Engineer: A tryptophan in a loop, next to an arginine and close to a helical surface, marks the site on our target, a bacterial mycothiol-dependent maleylpyruvate isomerase metal-binding domain-containing protein.

The target sequence is: MAEAQQIESLIAALDQSVKAGVAYFRGPGSHTTVTVGRWEARHVLCHLVWWHQVTAEGIESVNKGGAPYRIYASVDEMNARAAGRQAGLSIEQLAQRVEQHQASLAQAARACADPNATVLVMGDGSGRSVVQRLEAMTAHWNEHVKELQTLSAA

The starting design, an 80-residue minibinder, is: QVDIPRQIELSAKENPTEADKREIERLMKPLEEFLKKAEAELEAKERAGDFGPKVRADRAEYLYKKFLYFYFEEMLEELQ

Backbone model:
């Protein structure tokens, strides 16, 4: 399968997950009081927004010959930062941000010369490629939204 | 134990003052001190293989206080 066709398939899968997830947050997710530990449902959306933003920035940087985006702490600590810095935003503001970042991410991914090049470096120094980010973000959207929907139905 | 003061939140949005900035900084100081100490203690326990209920609870509290710290940090940036 050609690399360009693989990238389009992965973008389409992520687009579908983002659309479904945003519809949840704009609908039932806007009124839920469900928590995961001490975290509200909207804080899950906060870190999804941030991970889209930094992934898009990393791909855009590498497309221009720059460095990958560097993560300087654990995933849990970066998620806490993303939630804290965005806690004052409404669900609609967060939804619009993630839609904008997903559009930028898709455009950047289509433009990448090597979809296996590192675009994000995690806190432990490990690298992530465009392909890996598209797959991981799709899985994370699906898992988080499913978890929240399950907890809301209980 | 640490709350986001509603008075400061409203003042930052409508008519921020130097007194508002000082109060946010005052609230952040004990968070900074807690976070430094807790990070070192948690890392040492986890490195030693301690992942029992108390360490898990302390890690959750640490992360929640990190969230509050970053929220206060964002409020300060908006007051600039």
């Amino acid at each position: 399968m050609a690399e360009a066709q693989q990238i389009e398939s992965l973008i389409a899968a992520l687009d579908q997950s983002v659309k479904a997830g945003v519809a949840y947050f704009r609908g039932p997710g806007s009124h839920t009081t469900v928590t995961v530990g001490r975290w509200e449902a909207r804080h899950v959306l906060c870190h999804l927004v941030w991970w889209h933003q930094v992934t898009a920035e990393g791909i855009e940087s590498v497309n221009k010959g720059g460095a990958p985006y560097r993560i300087y702490a654990s995933v849990d600590e970066m998620n806490a930062r993303a939630a804290g810095r965005q806690a004052g935003l409404s669900i609609e503001q967060l939804a619009q941000r993630v839609e904008q970042h997903q559009a930028s991410l898709a455009q950047a991914a289509r433009a990448c010369a090597d979809p296996n090049a590192t675009v994000l470096v995690m806190g432990d120094g490990s690298g992530r490629s465009v392909v890996q980010r598209l797959e991981a973000m799709t899985a994370h959207w699906n898992e988080h939204v499913k978890e929240l929907q399950t907890l809301s139905a209980a | 134990q640490v709350d986001i003061p509603r008075q400061i939140e409203l003042s930052a949005k409508e008519n921020p003052t130097e007194a508002d900035k000082r109060e946010i900084e005052r609230l952040m100081k004990p968070l900074e001190e807690f976070l430094k100490k807790a990070e070192a203690e948690l890392e040492a326990k986890e490195r030693a293989g301690d992942f029992g209920p108390k360490v898990r609870a302390d890690r959750a509290e640490y992360l929640y206080k990190k969230f509050l710290y970053f929220y206060f940090e964002e409020m300060l940036e908006e007051l600039q």

How do they meet?

Analyst: Every structure and binding outcome here is computed, and none is backed by measurement. The binder's third helix lies against the target helix running through Asp76, Glu77, Ala80, Arg81, Ala83, Gly84 and Arg85. It also reaches the target's Ala87, His43, Arg38 and that tryptophan, Trp39. All changes are in the binder.

Engineer: The first trial is E74A. Binder Glu74 rests against target Arg85 and forms a salt bridge with it. Does this give the target a stronger partner than the start?

Analyst: Yes, a far stronger one in the prediction, so E74A carries forward in the running best. Ala74 still touches target Arg85, and binder Phe70 now reaches it too. A small, helix-friendly alanine may let the arginine settle against that ring, while binder Glu73 and Glu77 still supply salt bridges.

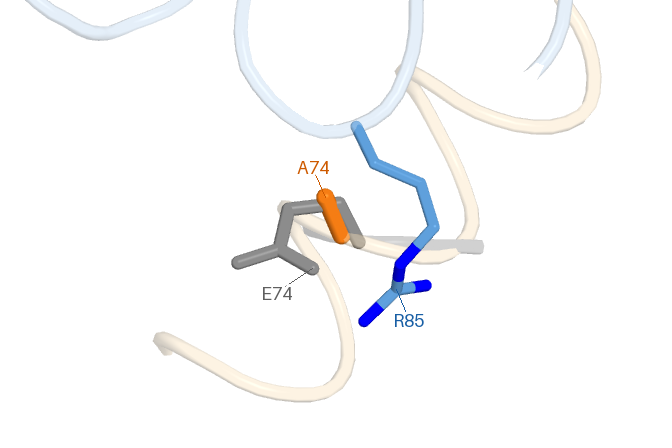
E74A beside target Arg85, with the old side chain gray, the new one orange and the target blue. Each close-up shows one of several predicted models, with close polar atoms joined by dashes; the text follows the consensus of the predictions, so the two can differ.

Engineer: Take L63F, Y64E and F67M. Binder Leu63 touches target Asp76 and Glu77, Tyr64 leans on target Arg38, and Phe67 sits among target Trp39, His43, Ala83, Gly84 and Ala87. Better, worse or tie?

Analyst: Worse, by a wide predicted margin. The binder shifts: Phe63 meets target Arg38 and Ala80, Glu64 has no lasting contact, and Met67 touches target His43, Ala80 and Ala83. Losing the rings at 64 and 67 plausibly hurts, but the blame cannot be divided.

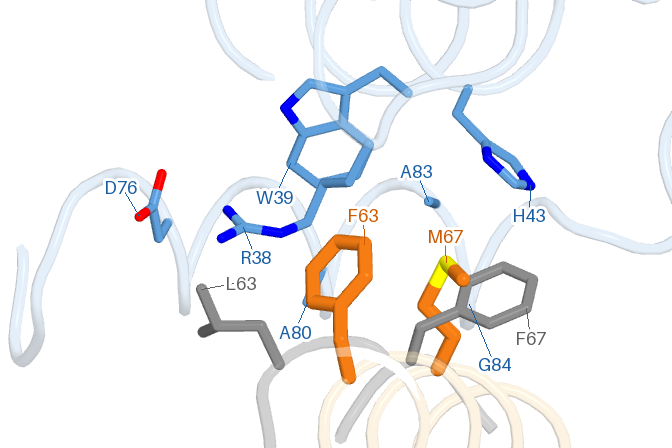
F67M and L63F, with target residues including Arg38, Trp39, His43 and Ala80.

Engineer: F67I alone replaces that same ring between target Trp39 and Ala87. Is it worth pursuing for binding?

Analyst: No, it is predicted to bind far worse. Ile67 keeps target Trp39, His43 and Ala83 and adds Ala80, but loses Gly84 and Ala87. Binder Tyr62 also loses its hydrogen bond to target Glu77. A short, branched side chain probably cannot span the patch as a flat ring does.

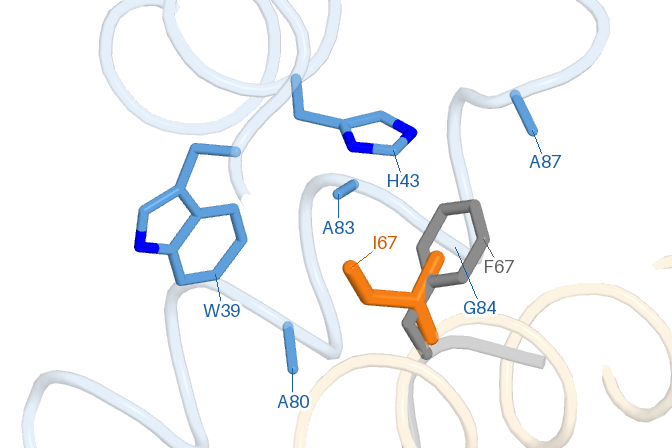
F67I among target Trp39, His43, Ala80, Ala83, Gly84 and Ala87.

Engineer: Consider L63R, A74P and E77K. Binder Leu63 touches target Asp76 and Glu77, Ala74 touches target Arg85, and the binder's own Glu77 pairs with that arginine. Will this bind worse, or not?

Analyst: Far worse, as predicted, with no reliable bound arrangement to inspect. Proline may disrupt the helix, and Lys77 may repel target Arg85, but no change is isolated.

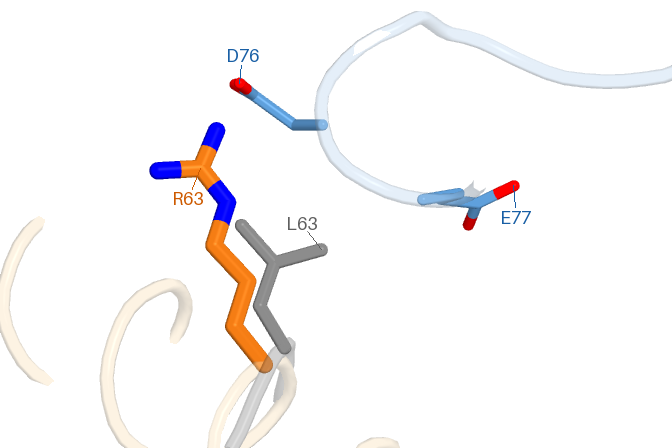
L63R laid onto the earlier design's pose, beside target Asp76 and Glu77.

Engineer: Binder Tyr71 covers target Gly84 and Ala87. How does Y71I affect the thermodynamic favourability of binding?

Analyst: It is predicted to drop sharply, and the binder's placement becomes uncertain. Glycine and alanine barely project from the target, so perhaps isoleucine lacks the reach to meet them.

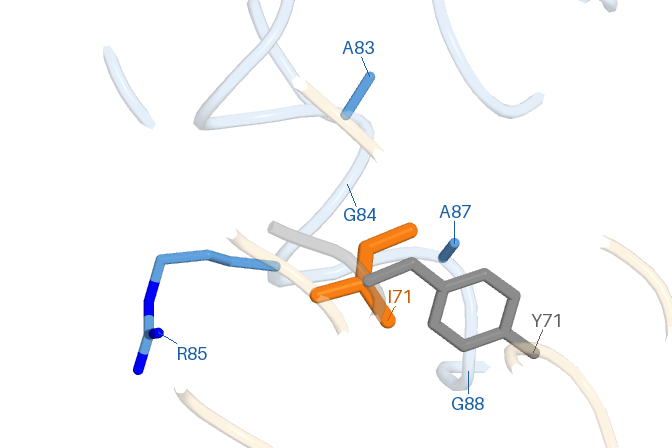
Y71I laid onto the earlier design's pose, near target Gly84, Ala87 and their neighbours.

Engineer: Binder Tyr62 hydrogen-bonds to target Glu77, while Leu63 lies against that residue and target Asp76. If a variant with Y62N and L63W were built, would it beat the running best?

Analyst: Probably not; it is expected to fall short. Asn62 has no stable contact, and Trp63 turns to target Arg38, Trp39 and Ala80. Binder Phe67 loses target Trp39, so the bulky newcomer may be crowding it out, though the shorter residue at 62 could also matter.

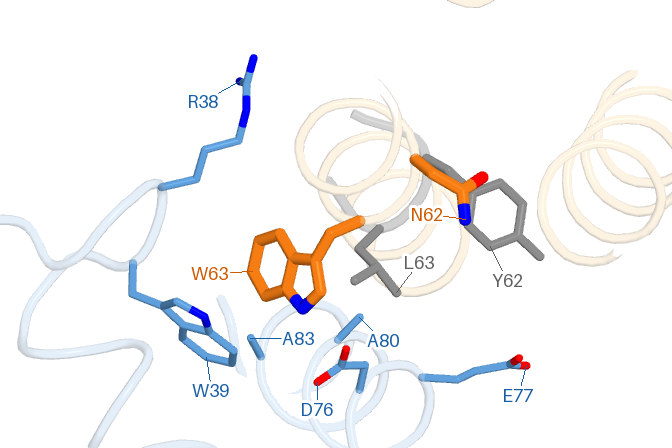
L63W and Y62N, with target residues including Arg38, Trp39, Glu77 and Ala80.

Engineer: F67I and F70D replace the ring by target Trp39 and the ring over target Arg81, Gly84 and Arg85. Could you check whether they make a stronger partner?

Analyst: They make a much weaker one in the prediction, with no trustworthy docking position. F67I is already costly alone. Aspartate might seem suited to arginines, but it probably cannot replace a broad ring lying along their side chains.

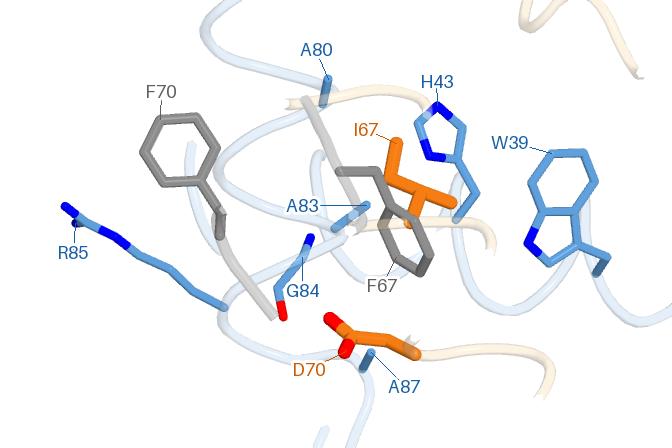
F67I and F70D, with target residues including Trp39, His43, Gly84 and Arg85.

Engineer: Now E39K, K66V and Y71K. Binder Glu39, on the second helix, sits near the like-charged target Glu77. Lys66 grazes target Glu77 and Ala80, and Tyr71 covers target Gly84 and Ala87. Which tag fits: better, worse or tie?

Analyst: Better, by prediction, and all three join the running best. Lys39 turns a repulsion into a salt bridge with target Glu77, Val66 nestles against target Glu77, Ala80 and Arg81, and Lys71 keeps the tyrosine's contacts, presumably through its long carbon chain. Binder Arg59 also gains a hydrogen bond to target Ser74, and Leu63 reaches target Ala80. Charge matching and closer packing may both help.

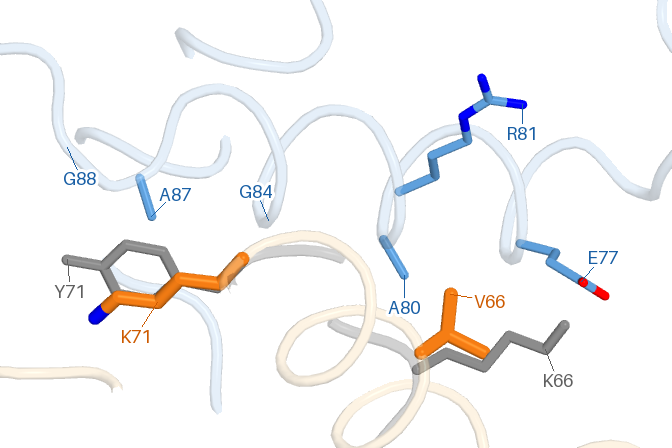
Y71K and K66V, with target residues including Glu77, Ala80, Arg81, Gly84 and Ala87.

Engineer: Binder Ala60 has no regular contact with the target. Is A60E worth pursuing?

Analyst: Not for binding, which is predicted to be about unchanged, so Ala60 stays. Glu60 only brushes target Arg38, probably too loosely for the opposite charges to count.

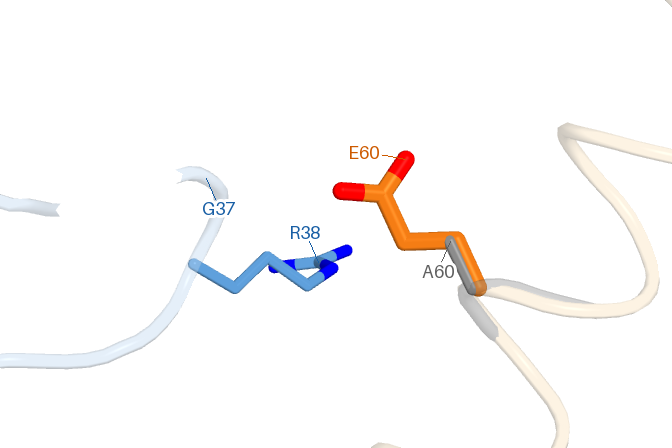
A60E near target Gly37 and Arg38.

Engineer: S11D, A44E and F51H fall in the binder's first helix, second helix and a loop, none in sustained contact with the target. Is this variant going to bind any worse?

Analyst: No, about equally in the prediction, and the running best stands. The new residues also stay clear of the target, which likely explains the tie.

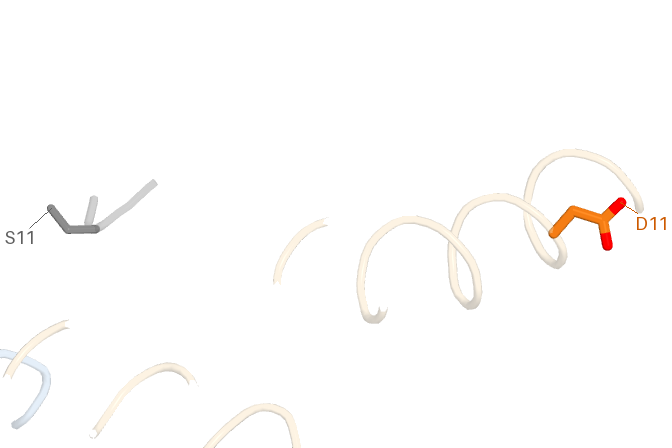
S11D with the old binder laid onto the new pose and no target residue close enough to draw.

Engineer: Neither binder Pro5, in the first helix, nor Ala60 holds on to the target. What do P5A and A60E do to the favourability of binding?

Analyst: It is essentially unaffected as computed, and neither is kept. Ala5 makes no contact, and Glu60 again skims target Arg38. Binder Arg59 loses its hydrogen bond to target Ser74, suggesting that bond is worth little.

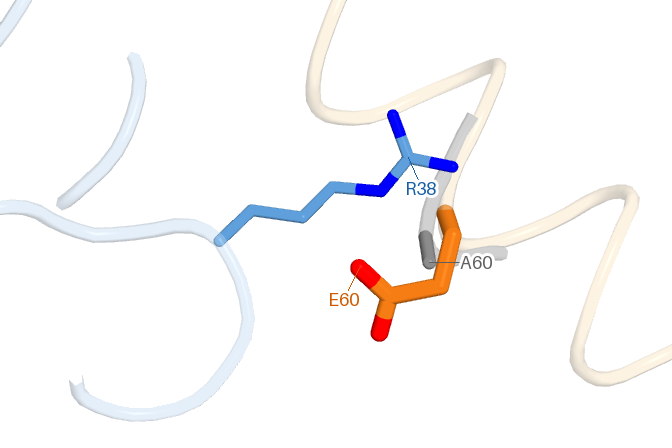
A60E beside target Arg38.

Engineer: Binder Leu63 contacts target Asp76, Glu77 and Ala80, and Val66 contacts target Glu77, Ala80 and Arg81. Would a variant built with L63Y and V66E beat the running best?

Analyst: Probably not; it is predicted to fall far short, and no dependable complex emerges. Tyrosine may be too bulky here, and Glu66 would bring negative charge close to target Glu77.

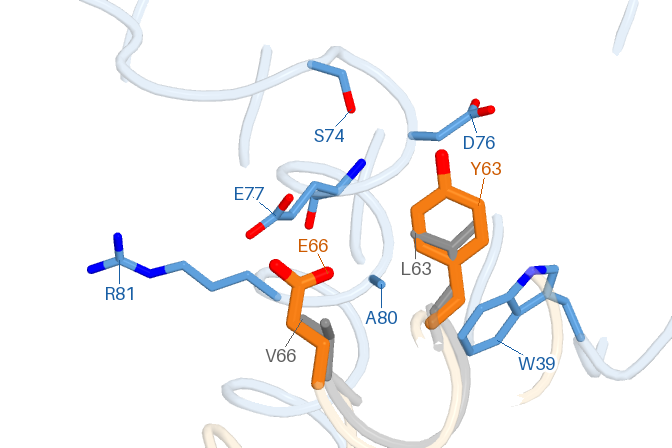
L63Y and V66E laid onto the earlier design's pose, with target residues including Asp76, Glu77, Ala80 and Arg81.

Engineer: Binder Tyr62 touches and hydrogen-bonds to target Glu77, and Phe70 covers target Arg81, Gly84 and Arg85. Do Y62F and F70Y give the target a stronger partner?

Analyst: No, an equivalent one as modelled, so neither carries forward. Phe62 still touches target Glu77 without the hydrogen bond, and Tyr70 keeps the same neighbours. The rings seem to matter more than the hydroxyls.

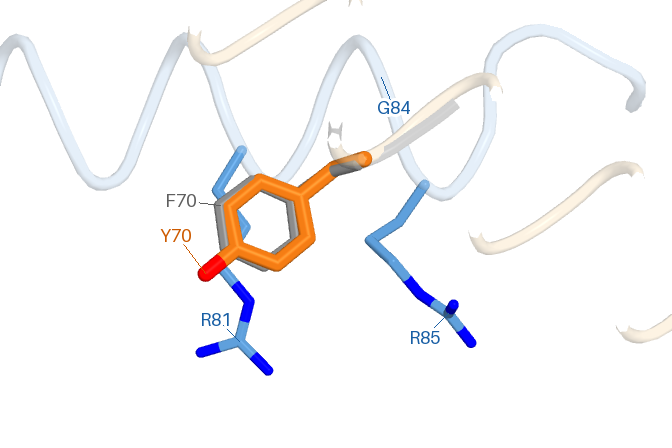
F70Y against target Arg81, Gly84 and Arg85.

Engineer: V66E and F67I alter the valine against target Glu77, Ala80 and Arg81 and the ring in the target's Trp39 patch. Would you tag that better, worse or tie?

Analyst: Worse, and the predicted loss is large. Glu66 touches target Ala80 and sits against the like-charged target Glu77. Ile67 reaches only target His43, Ala80 and Ala83, and binder Tyr62 lets go of target Glu77. Repulsion may add to the cost already seen for F67I.

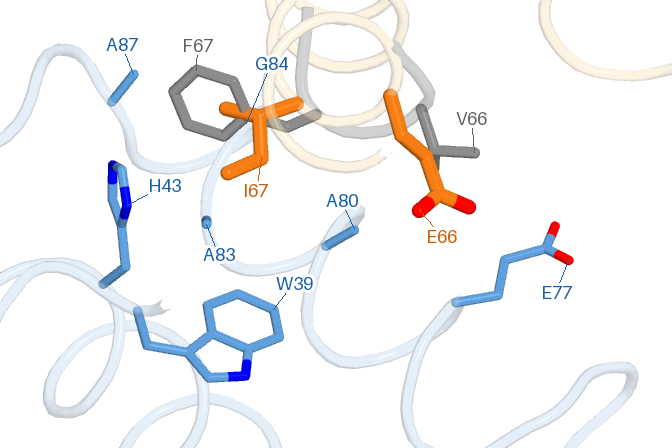
F67I and V66E, with target residues including Trp39, His43, Glu77 and Ala80.

Engineer: L63E and F67E replace the leucine on target Asp76, Glu77 and Ala80 and that same ring. Is this pair worth pursuing?

Analyst: No, its computed binding is far worse. Glu63 forms a salt bridge with target Arg38 but lies near the like-charged Asp76. Glu67 hydrogen-bonds to target His43 and touches Ala83. These polar links apparently cannot repay the lost nonpolar packing.

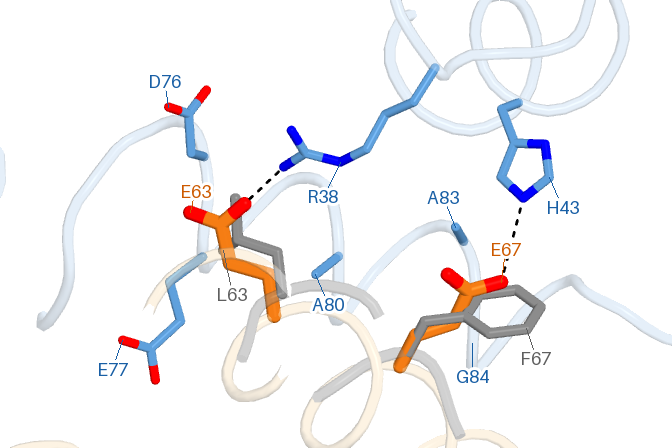
F67E and L63E, with target residues including Arg38, His43, Asp76 and Ala83.

Engineer: F67Y adds a hydroxyl to the ring among target Trp39, His43, Ala83, Gly84 and Ala87. Is it going to bind any worse?

Analyst: No, it is expected to bind about equally, and Phe67 stays. Tyr67 keeps all those contacts, and binder Glu61 picks up a salt bridge with target Arg38. That fits a patch that favors an aromatic ring.

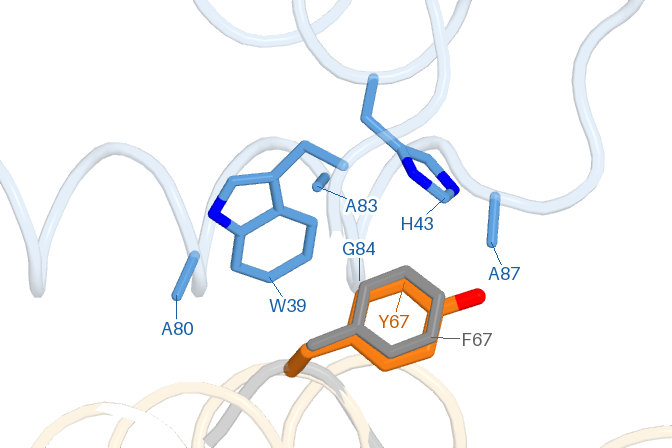
F67Y among target Trp39, His43, Ala80, Ala83, Gly84 and Ala87.

Engineer: With binder Phe67 in that patch and Lys71 on target Gly84 and Ala87, how do F67E and K71F affect the favourability of binding?

Analyst: It goes down in the prediction. Glu67 hydrogen-bonds to target His43 and touches Ala80 and Ala83, but gives up Trp39, Gly84 and Ala87. Phe71 retains the lysine's contacts, so position 67 is the likelier cause, though it is not isolated.

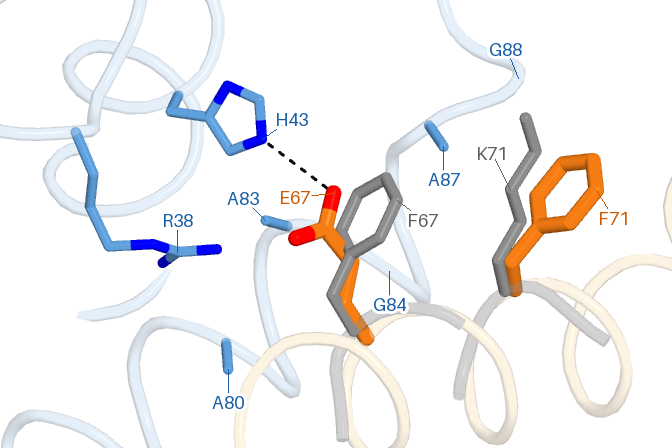
F67E and K71F, with target residues including His43, Ala83, Gly84 and Ala87.

Engineer: Binder Ala60 and Met75, both on the third helix, have no lasting target contact. Assuming a variant with A60E and M75R were built, would it beat the running best?

Analyst: Most likely, yes; it is predicted to bind better, and both changes are kept. Glu60 grazes target Arg38, and Arg75 has no stable partner on the target. Binder Glu61 gains a salt bridge with target Arg38, while Val66 loses target Glu77 and Arg81, and Arg59 loses target Ser74. A60E alone is a tie, which points to M75R or the combination, but the contacts do not explain the gain.

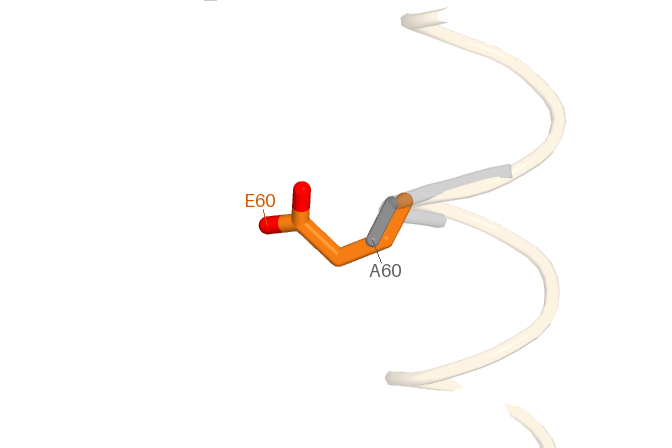
A60E, with no target residue close enough to draw.

Engineer: Take P5A, K71Y and R75K. Binder Lys71 touches target Gly84 and Ala87, while Pro5 and Arg75 make no persistent contact. Does this give the target a stronger partner?

Analyst: No, a weaker one by prediction. Tyr71 touches target Gly84 but not Ala87, and Ala5 and Lys75 stay off the target. P5A appears in an earlier tie, so the cause probably lies at 71, 75 or both.

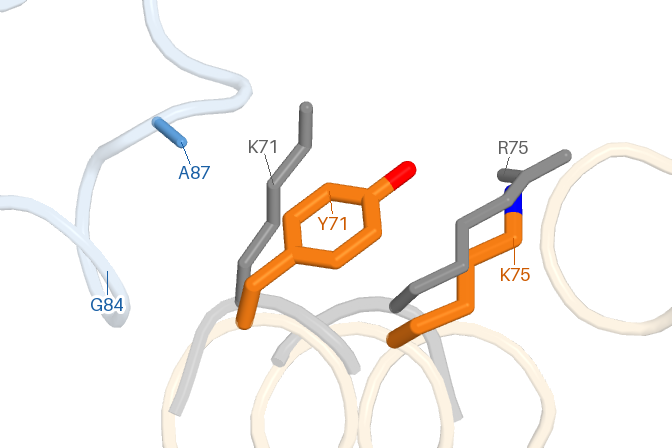
K71Y and R75K, with target Gly84 and Ala87.

Engineer: Which design comes out best overall?

Analyst: The one carrying E39K, A60E, K66V, Y71K, E74A and M75R, which is predicted to bind far better than the start, with a confidently modelled interface.

Its sequence is: QVDIPRQIELSAKENPTEADKREIERLMKPLEEFLKKAKAELEAKERAGDFGPKVRADREEYLYKVFLYFKFEARLEELQ

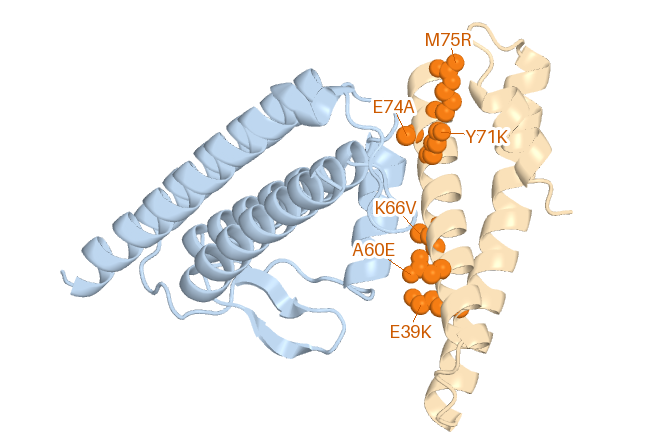
The whole final complex, with the target pale blue, the binder pale orange and side chains that differ from the start as orange spheres.

Engineer: What does this target want from a binder?

Analyst: The predictions favor a helix that lays broad side chains over the target's small alanines and glycine. Binder position 67 wants phenylalanine or tyrosine, spanning target Trp39 and His43 across to Gly84 and Ala87. Position 70 takes either ring between target Arg81 and Arg85, as does 62 against target Glu77. Leucine is the best supported choice at 63, although its replacements all come with other changes. Position 71 seems to need reach, with lysine in the best design and tyrosine workable.

Around that core, the favored designs face target Glu77 with binder Lys39 and put valine at 66. They pair binder Glu61 and Tyr64 with target Arg38, and binder Glu73 and Glu77 with target Arg85, while alanine at 74 does far better than another glutamate. Glu60 with Arg75 is also favored, for unclear reasons.

The predictions argue against isoleucine at 67 or 71 and, less directly, against acids at 63, 66, 67 or 70, large rings at 63, and proline within the contact helix. Above all, they disfavor giving up close nonpolar packing merely to gain a salt bridge or hydrogen bond.